# Shaping a minibinder against ParA

A tyrosine on one helix of the target meets three binder side chains: a glutamine, an asparagine and a phenylalanine. It offers them both a ring to lean on and a hydroxyl for hydrogen bonding. The target is the chromosome partitioning protein ParA from Vibrio vulnificus, and the binder is a helical miniprotein of 76 residues. Every structure and binding outcome here is computed, and none is measured.

Target sequence: MSQNNSSLIGEFSSLDSRIAETEENIRRLNVTLTKTYFHPQYLEHCRGYLAHYETVLEELKSLKKAKDKSKM

Starting binder: SKEEREEREQEVKNAISEIRKSPENLEEVKEQVKFMEELLESAEKQPKEDEKNKEFIKELKKYIKAYKKVIKEFES

Backbone model:
Amino acid sequence: MSQNNSSLIGEFSSLDSRIAETEENIRRLNVTLTKTYFHPQYLEHCRGYLAHYETVLEELKSLKKAKDKSKM
Amino acid sequence: SKEEREEREQEVKNAISEIRKSPENLEEVKEQVKFMEELLESAEKQPKEDEKNKEFIKELKKYIKAYKKVIKEFES
Repeated sequence: MSQNNSSLIGEFSSLDSRIAETEENIRRLNVTLTKTYFHPQYLEHCRGYLAHYETVLEELKSLKKAKDKSKM
Repeated sequence: SKEEREEREQEVKNAISEIRKSPENLEEVKEQVKFMEELLESAEKQPKEDEKNKEFIKELKKYIKAYKKVIKEFES
């Protein structure tokens, strides 16, 4: 519910924002892939970009875990 | 490439034909273009150094343009 709390300024806010944007890209791509009427070539491209964003998300989450661990 | 452009143009013609047979497909095309535009906005926020993302933006713009032609066919 409070995932859009962007009042924080700094690297934490920036990293959380990038994770949220990447998750939104993934969500939109997954919805797009359920639409098969008009876009066989487009859907192939979308699968490639989905894999790319999933890799980016994994890297961002690893950075966040490392950052959170260093605060302990 | 010319082959990719020709395929997109054929997809536009096919989509127009399908909407003439089943007008409810126009709403799905409009919804898909909206998804493409929102995805483009998100993609443009990614780092400029991401070369694969730059390719995605270029391709997405081509598909948006193509499917807006489909919608335009039925606006008048």

At the start, binder helix 2 runs along the target from Glu21 to Tyr42, passing a loop that carries Tyr37 and Phe38. The binder's next loop and helix 3 cover target His45, Tyr49, His52 and Tyr53, the tyrosine just described. All swaps are in the binder.

## Trial 1: Glu38 to Ile, Asp50 to Ser

Glu38, on helix 2, forms a salt bridge with target Arg28, and Asp50, in the loop, hydrogen-bonds to target His52. After both swaps, predicted affinity falls below that of the starting design.

The variant cannot be placed reliably on the target. Losing either carboxylate may cost a polar pairing, but their effects cannot be separated.

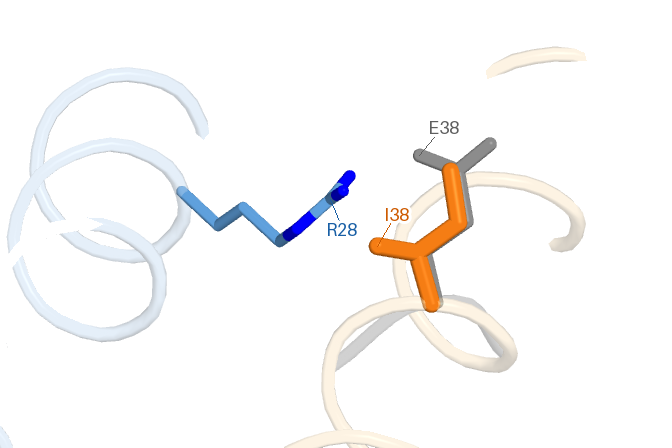
Glu38 to Ile, overlaid on the earlier pose, with the old side chain gray, the new one orange and target Arg28 blue. Only one of the repeated predictions is pictured each time, with dashes for its possible hydrogen bonds; some don't hold up in repeat predictions, and the text doesn't count them.

## Trial 2: Gln32 to Ile

Gln32, on helix 2, rests against target Lys35. The Ile variant shows reduced binding in the prediction.

Its contacts are uncertain. A stiff, branched side chain may fit beside the target's loop less easily than flexible glutamine.

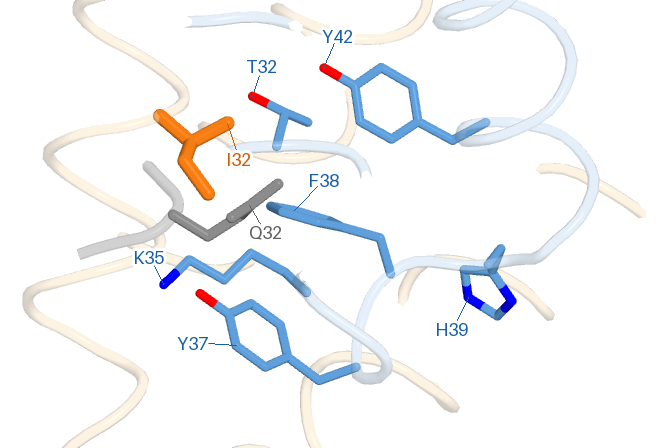
Gln32 to Ile near target Lys35, Tyr37 and Phe38.

## Trial 3: Met36 to Phe, Gln46 to Arg

Met36, on helix 2, touches target Tyr42, while Gln46, in the loop, lies against target Tyr53. With these swaps, the binder's modelled hold loosens.

No dependable pose emerges. Both replacements are bulkier, so either could crowd the interface.

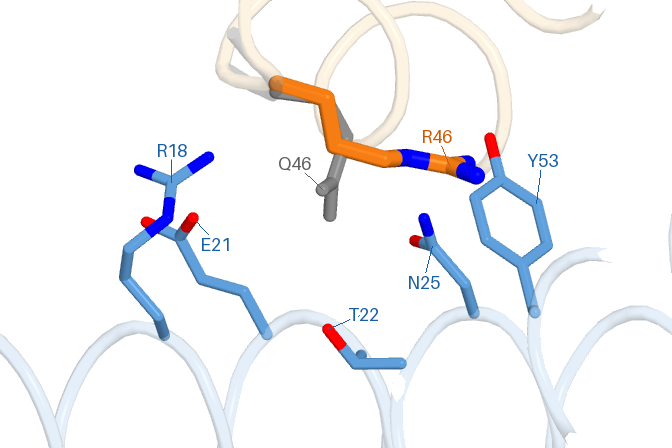
Gln46 to Arg, overlaid on the earlier pose, near target Arg18, Thr22 and Tyr53.

## Trial 4: Ala43 to Ser, Lys45 to Leu

Near the end of helix 2, Ala43 grazes target Asn25 and Tyr53, and Lys45 leans on target Glu21. The pair of swaps is expected to leave the binder less tightly bound.

The new arrangement is unresolved. Leucine removes a positive charge beside an acid, and serine favors helices less than alanine, so either could contribute.

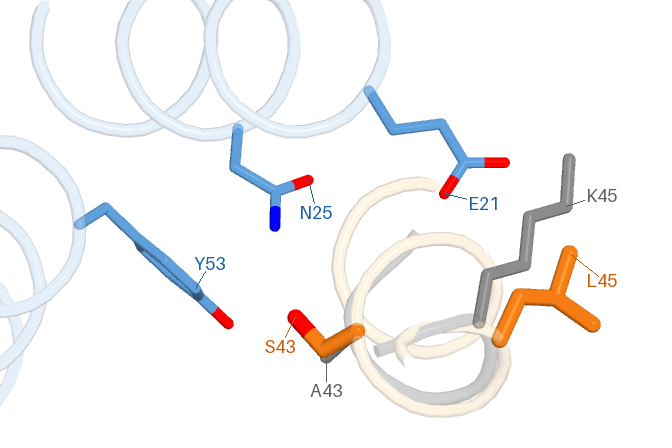
Lys45 to Leu and Ala43 to Ser, overlaid on the earlier pose, with target Glu21, Asn25 and Tyr53.

## Trial 5: Gln32 to Ala, Leu39 to Phe

Gln32 contacts target Lys35, and Leu39, further along helix 2, sits among target Asn25, Arg28 and Leu29. Against the best design so far, predicted binding is about equivalent, and the swaps are not kept.

Phe39 retains leucine's partners. Ala32 now meets target Tyr37 and Phe38, and binder Met36 also reaches Phe38. However, binder Glu28 loses its hydrogen bond to target Tyr37, and binder Tyr67 leaves target Phe38. Gains and losses may cancel.

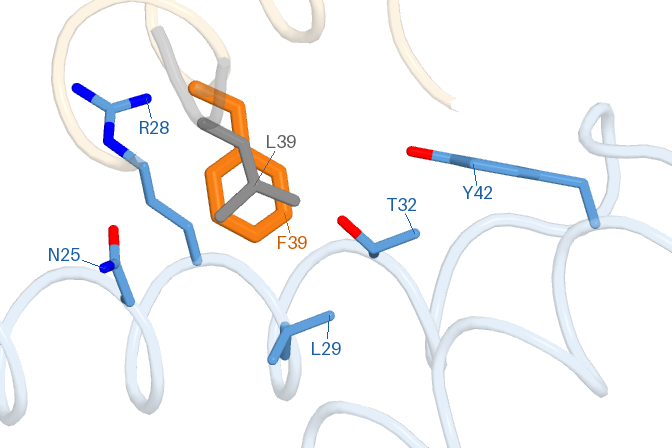
Leu39 to Phe among target Asn25, Arg28 and Leu29.

## Trial 6: Glu44 to Lys, Glu55 to Lys

Glu44, on helix 2, has no lasting target contact, and Glu55, on helix 3, only brushes target Tyr49. With both lysines in place, the model suggests poorer binding.

There is no trustworthy pose to explain this. Two charge reversals might disturb the binder's own electrostatics.

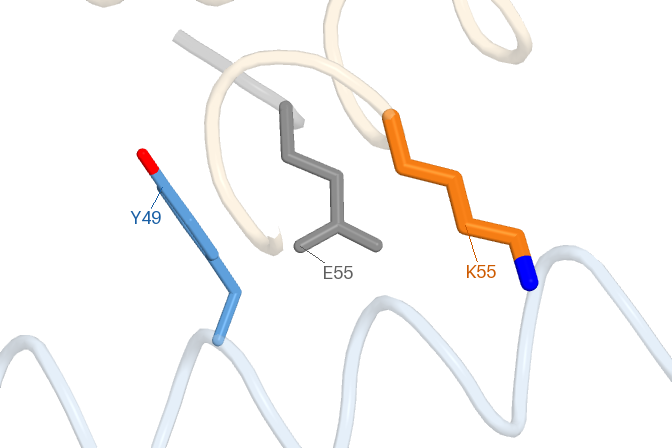
Glu55 to Lys beside target Tyr49.

## Trial 7: Phe56 to Tyr

Phe56, on helix 3, nestles against target Tyr49 and Tyr53. After the swap, the binder shows a loss in computed affinity.

Its placement is uncertain. Tyrosine adds only a hydroxyl, which may lack room or a hydrogen-bond partner among these rings.

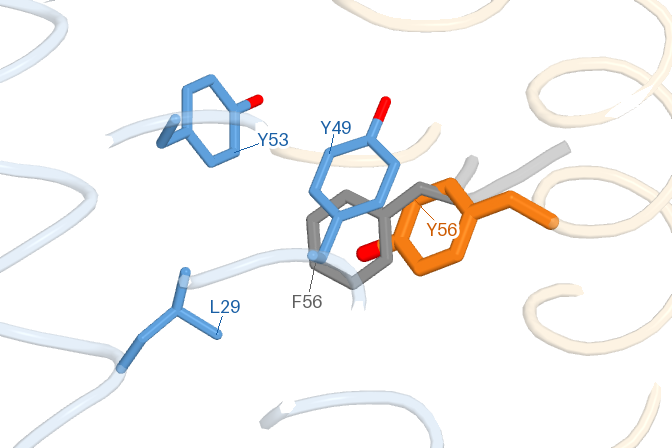
Phe56 to Tyr with target Leu29, Tyr49 and Tyr53.

## Trial 8: Leu39 to Trp, Tyr63 to Thr

Leu39 touches target Asn25, Arg28 and Leu29, and Tyr63, on helix 3, rests on target Tyr42. This variant shows reduced predicted binding.

Its contacts cannot be read with confidence. Tryptophan may be too large where phenylalanine was tolerated, or threonine too short to replace a ring.

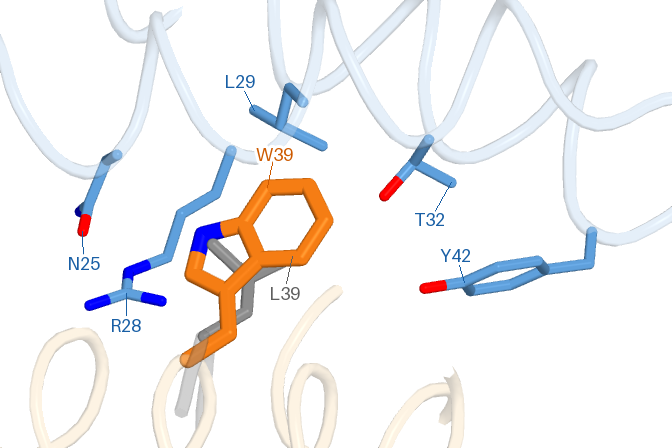
Leu39 to Trp, overlaid on the earlier pose, among target Asn25, Arg28 and Leu29.

## Trial 9: Glu28 to Ala, Lys52 to Asp

Glu28, on helix 2, hydrogen-bonds to target Tyr37, and Lys52, on helix 3, lies along target His52. With both swaps, the computed hold on the target loosens.

The model settles on no clear pose. Alanine cannot make that hydrogen bond and aspartate lacks lysine's reach; either loss could matter.

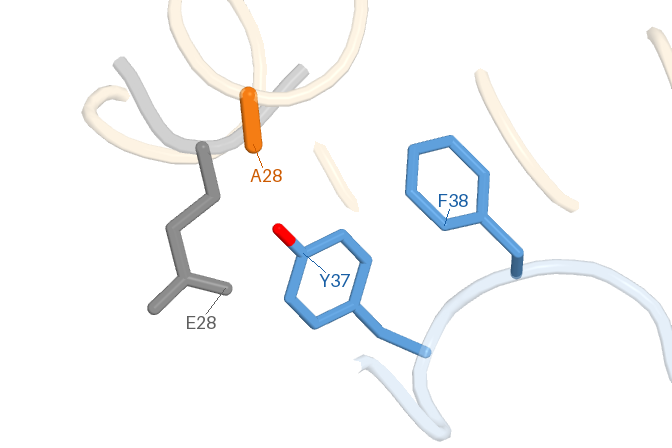
Glu28 to Ala near target Tyr37 and Phe38.

## Trial 10: Phe35 to Met, Glu44 to Lys

On helix 2, Phe35 touches target Val31, while Glu44 has no regular target partner. These swaps are predicted to leave the binder more tightly bound, and both carry forward into the best design so far.

Met35 reaches target Thr32 as well as Val31, whereas Lys44 still finds no steady partner. Flexible methionine may follow this surface better than a rigid ring, though neither swap is tested alone.

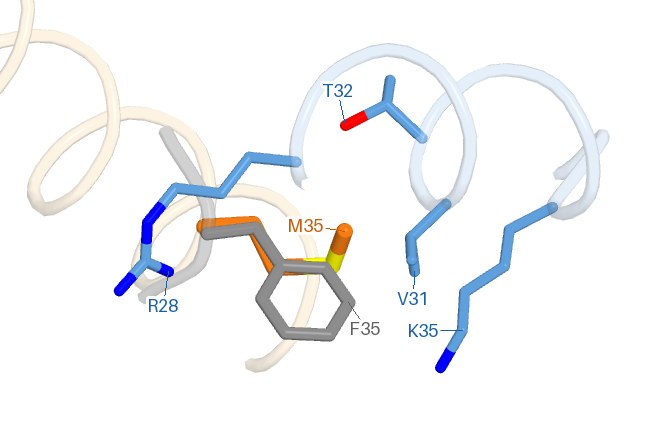
Phe35 to Met near target Val31 and Thr32.

## Trial 11: Tyr63 to Ile

Binder Tyr63 sits against target Tyr42. Compared with the best design so far, predicted binding is weaker.

Ile63 still touches that tyrosine, but a distant hydrogen bond from binder Gln46 to target Thr22 disappears. The ring may help seat the whole binder, which would also fit the earlier threonine result.

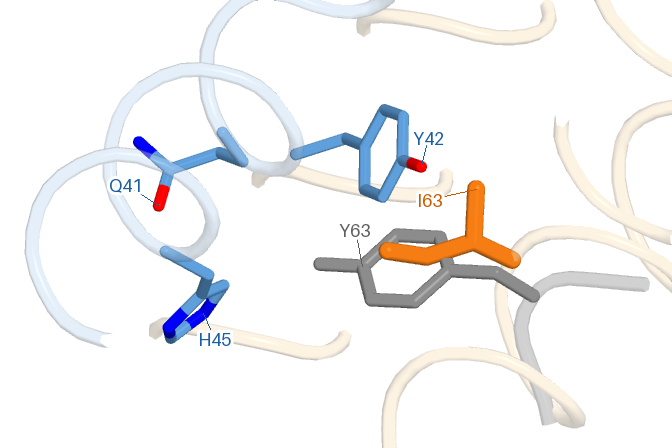
Tyr63 to Ile with target Gln41, Tyr42 and His45.

## Trial 12: Ser76 to Asn

Ser76, the binder's C-terminal residue, makes no persistent target contact. With asparagine in place, the model suggests better binding, and the swap is kept.

Asn76 makes none either, so contacts do not explain the gain.

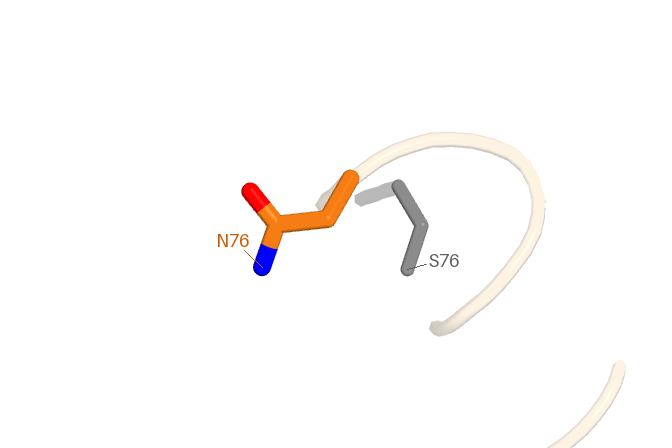
Ser76 to Asn, with no target residue close enough to draw.

## Trial 13: Met36 to Phe

Binder Met36 now lies against target Phe38 and Tyr42. After this swap, made alone this time, predicted affinity drops.

Phe36 keeps only target Tyr42, and binder Tyr63 loses a hydrogen bond to target Gln41. Methionine probably bends to meet both target rings in a way phenylalanine cannot.

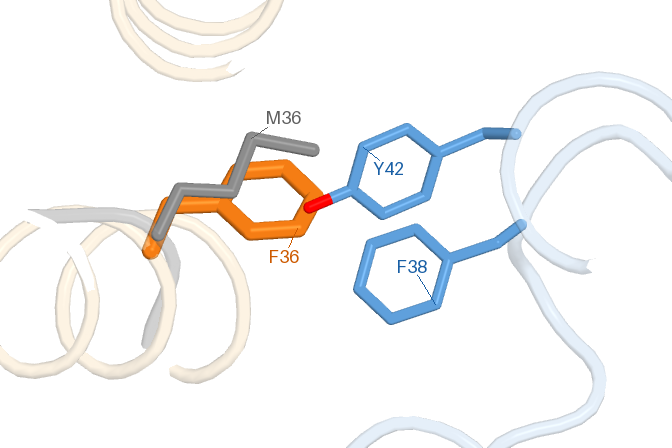
Met36 to Phe beside target Phe38 and Tyr42.

## Trial 14: Lys45 to Gly

Lys45, at the end of helix 2, contacts target Glu21. The glycine variant shows greatly reduced binding in the prediction.

Gly45 scarcely reaches that glutamate, and binder Lys52 leaves target Tyr49. Binder Glu4 gains contact with target Gln41, and binder Phe56 a backbone hydrogen bond with target Tyr49. These apparently cannot offset the missing side chain and glycine's tendency to fray helices.

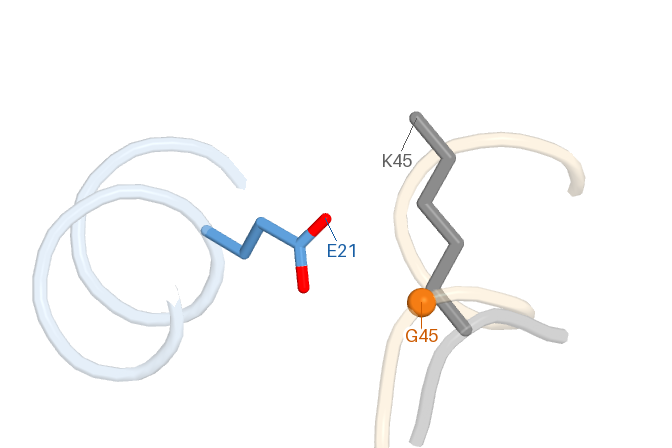
Lys45 to Gly beside target Glu21.

## Trial 15: Asn53 to Leu

Asn53, on helix 3, both touches target Tyr53 and hydrogen-bonds to it. With leucine, the binder's predicted hold loosens.

Leu53 lies against target His52 and Tyr53, but the hydrogen bond is gone. Nonpolar contact of similar bulk seems a poor substitute.

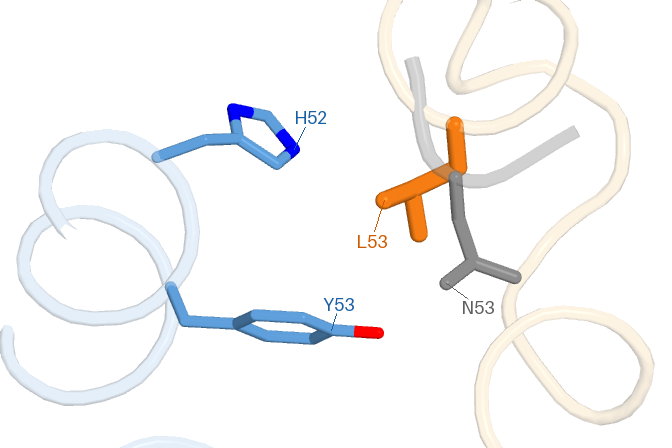
Asn53 to Leu with target His52 and Tyr53.

## Trial 16: Asn53 to Ser

The same asparagine, hydrogen-bonded to target Tyr53, now becomes a smaller polar residue. The swap is expected to leave the binder far less tightly bound.

Ser53 makes a backbone hydrogen bond with target Tyr49 instead, and binder Gln46 also stops resting on target Tyr53. Contacts rearrange along helix 2, including a new salt bridge from binder Glu28 to target Lys35. Together with leucine, serine suggests that this position needs both polarity and reach.

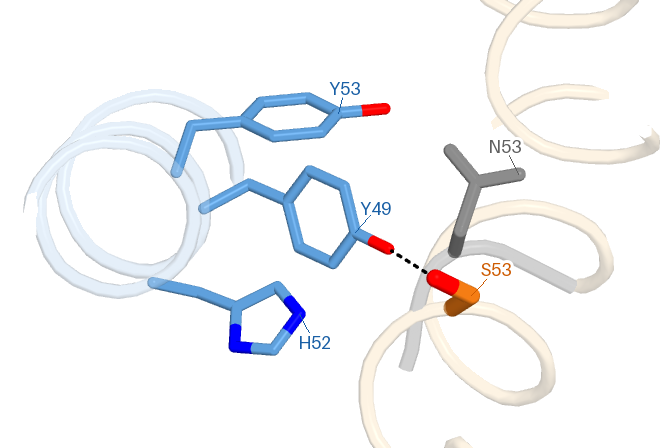
Asn53 to Ser near target Tyr49, His52 and Tyr53.

## Trial 17: Gln46 to Glu

From the binder's loop, Gln46 hydrogen-bonds to target Thr22 and leans on target Tyr53. Against the best design so far, computed binding is much weaker.

The pose shifts, leaving Glu46 just skimming target Arg18 and Tyr53. Helix 2 trades some contacts, while binder Asp50 and Lys52 lose their packing against target His52 and Tyr49, respectively. Glutamate has glutamine's shape, so the added charge or missing hydrogen-bond donor is the likely cause.

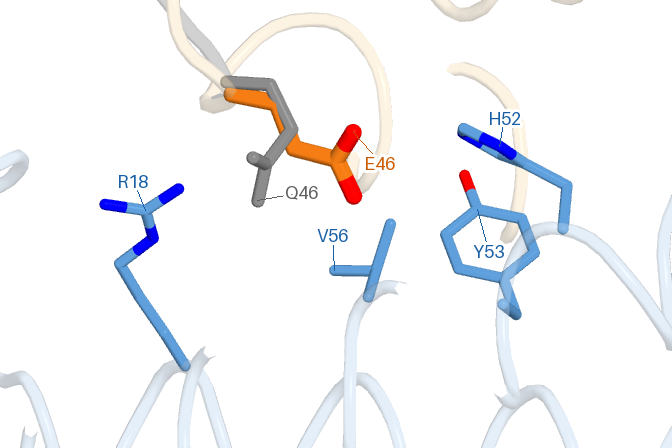
Gln46 to Glu, with the old binder overlaid on the new pose, near target Arg18, His52 and Tyr53.

## Trial 18: Glu49 to His, Tyr67 to Gln

Glu49, in the loop, has no stable target contact, and Tyr67, on helix 3, now only grazes target His39. With both swaps in place, the model suggests better binding, and both are kept.

His49 remains without a steady partner, and Gln67 grazes the same histidine. The contacts reveal neither the reason nor which swap matters.

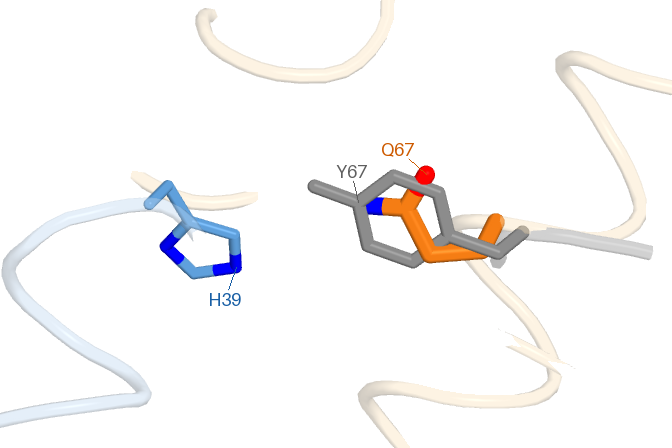
Tyr67 to Gln beside target His39.

## The resulting design

The best design overall carries Phe35 to Met, Glu44 to Lys, Glu49 to His, Tyr67 to Gln and Ser76 to Asn. It is predicted to bind far better than the start, with a confidently modelled interface.

Final binder: SKEEREEREQEVKNAISEIRKSPENLEEVKEQVKMMEELLESAKKQPKHDEKNKEFIKELKKYIKAQKKVIKEFEN

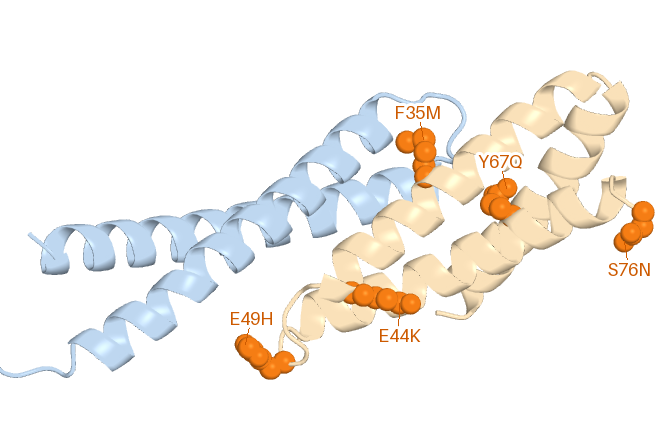
The final complex, with the target pale blue, the binder pale orange and side chains that differ from the start as orange spheres.

## What this target wants from a binder

The predictions most clearly favor neutral amides around target Tyr53. Binder Gln46 links that ring to target Thr22, and binder Asn53 hydrogen-bonds to the tyrosine directly. Nearby, they favor binder Phe56 against target Tyr49 and Tyr53, and the long, positive binder Lys45 beside target Glu21.

Along target Val31, Phe38 and Tyr42, the favored design uses flexible methionines at binder positions 35 and 36 and an aromatic ring at 63. Binder Leu39 covers target Arg28 and Leu29, where phenylalanine also appears tolerable. Binder Glu38 and Asp50 keep their pairings with target Arg28 and His52, although they are only tested together.

The predictions argue most strongly against glycine at binder position 45, glutamate at 46 and serine at 53. They also disfavor isoleucine at 32 or 63, phenylalanine at 36, leucine at 53 and tyrosine at 56. Most retained swaps have little or no target contact, so the predictions favor preserving the central contacts while exploring the positions around them.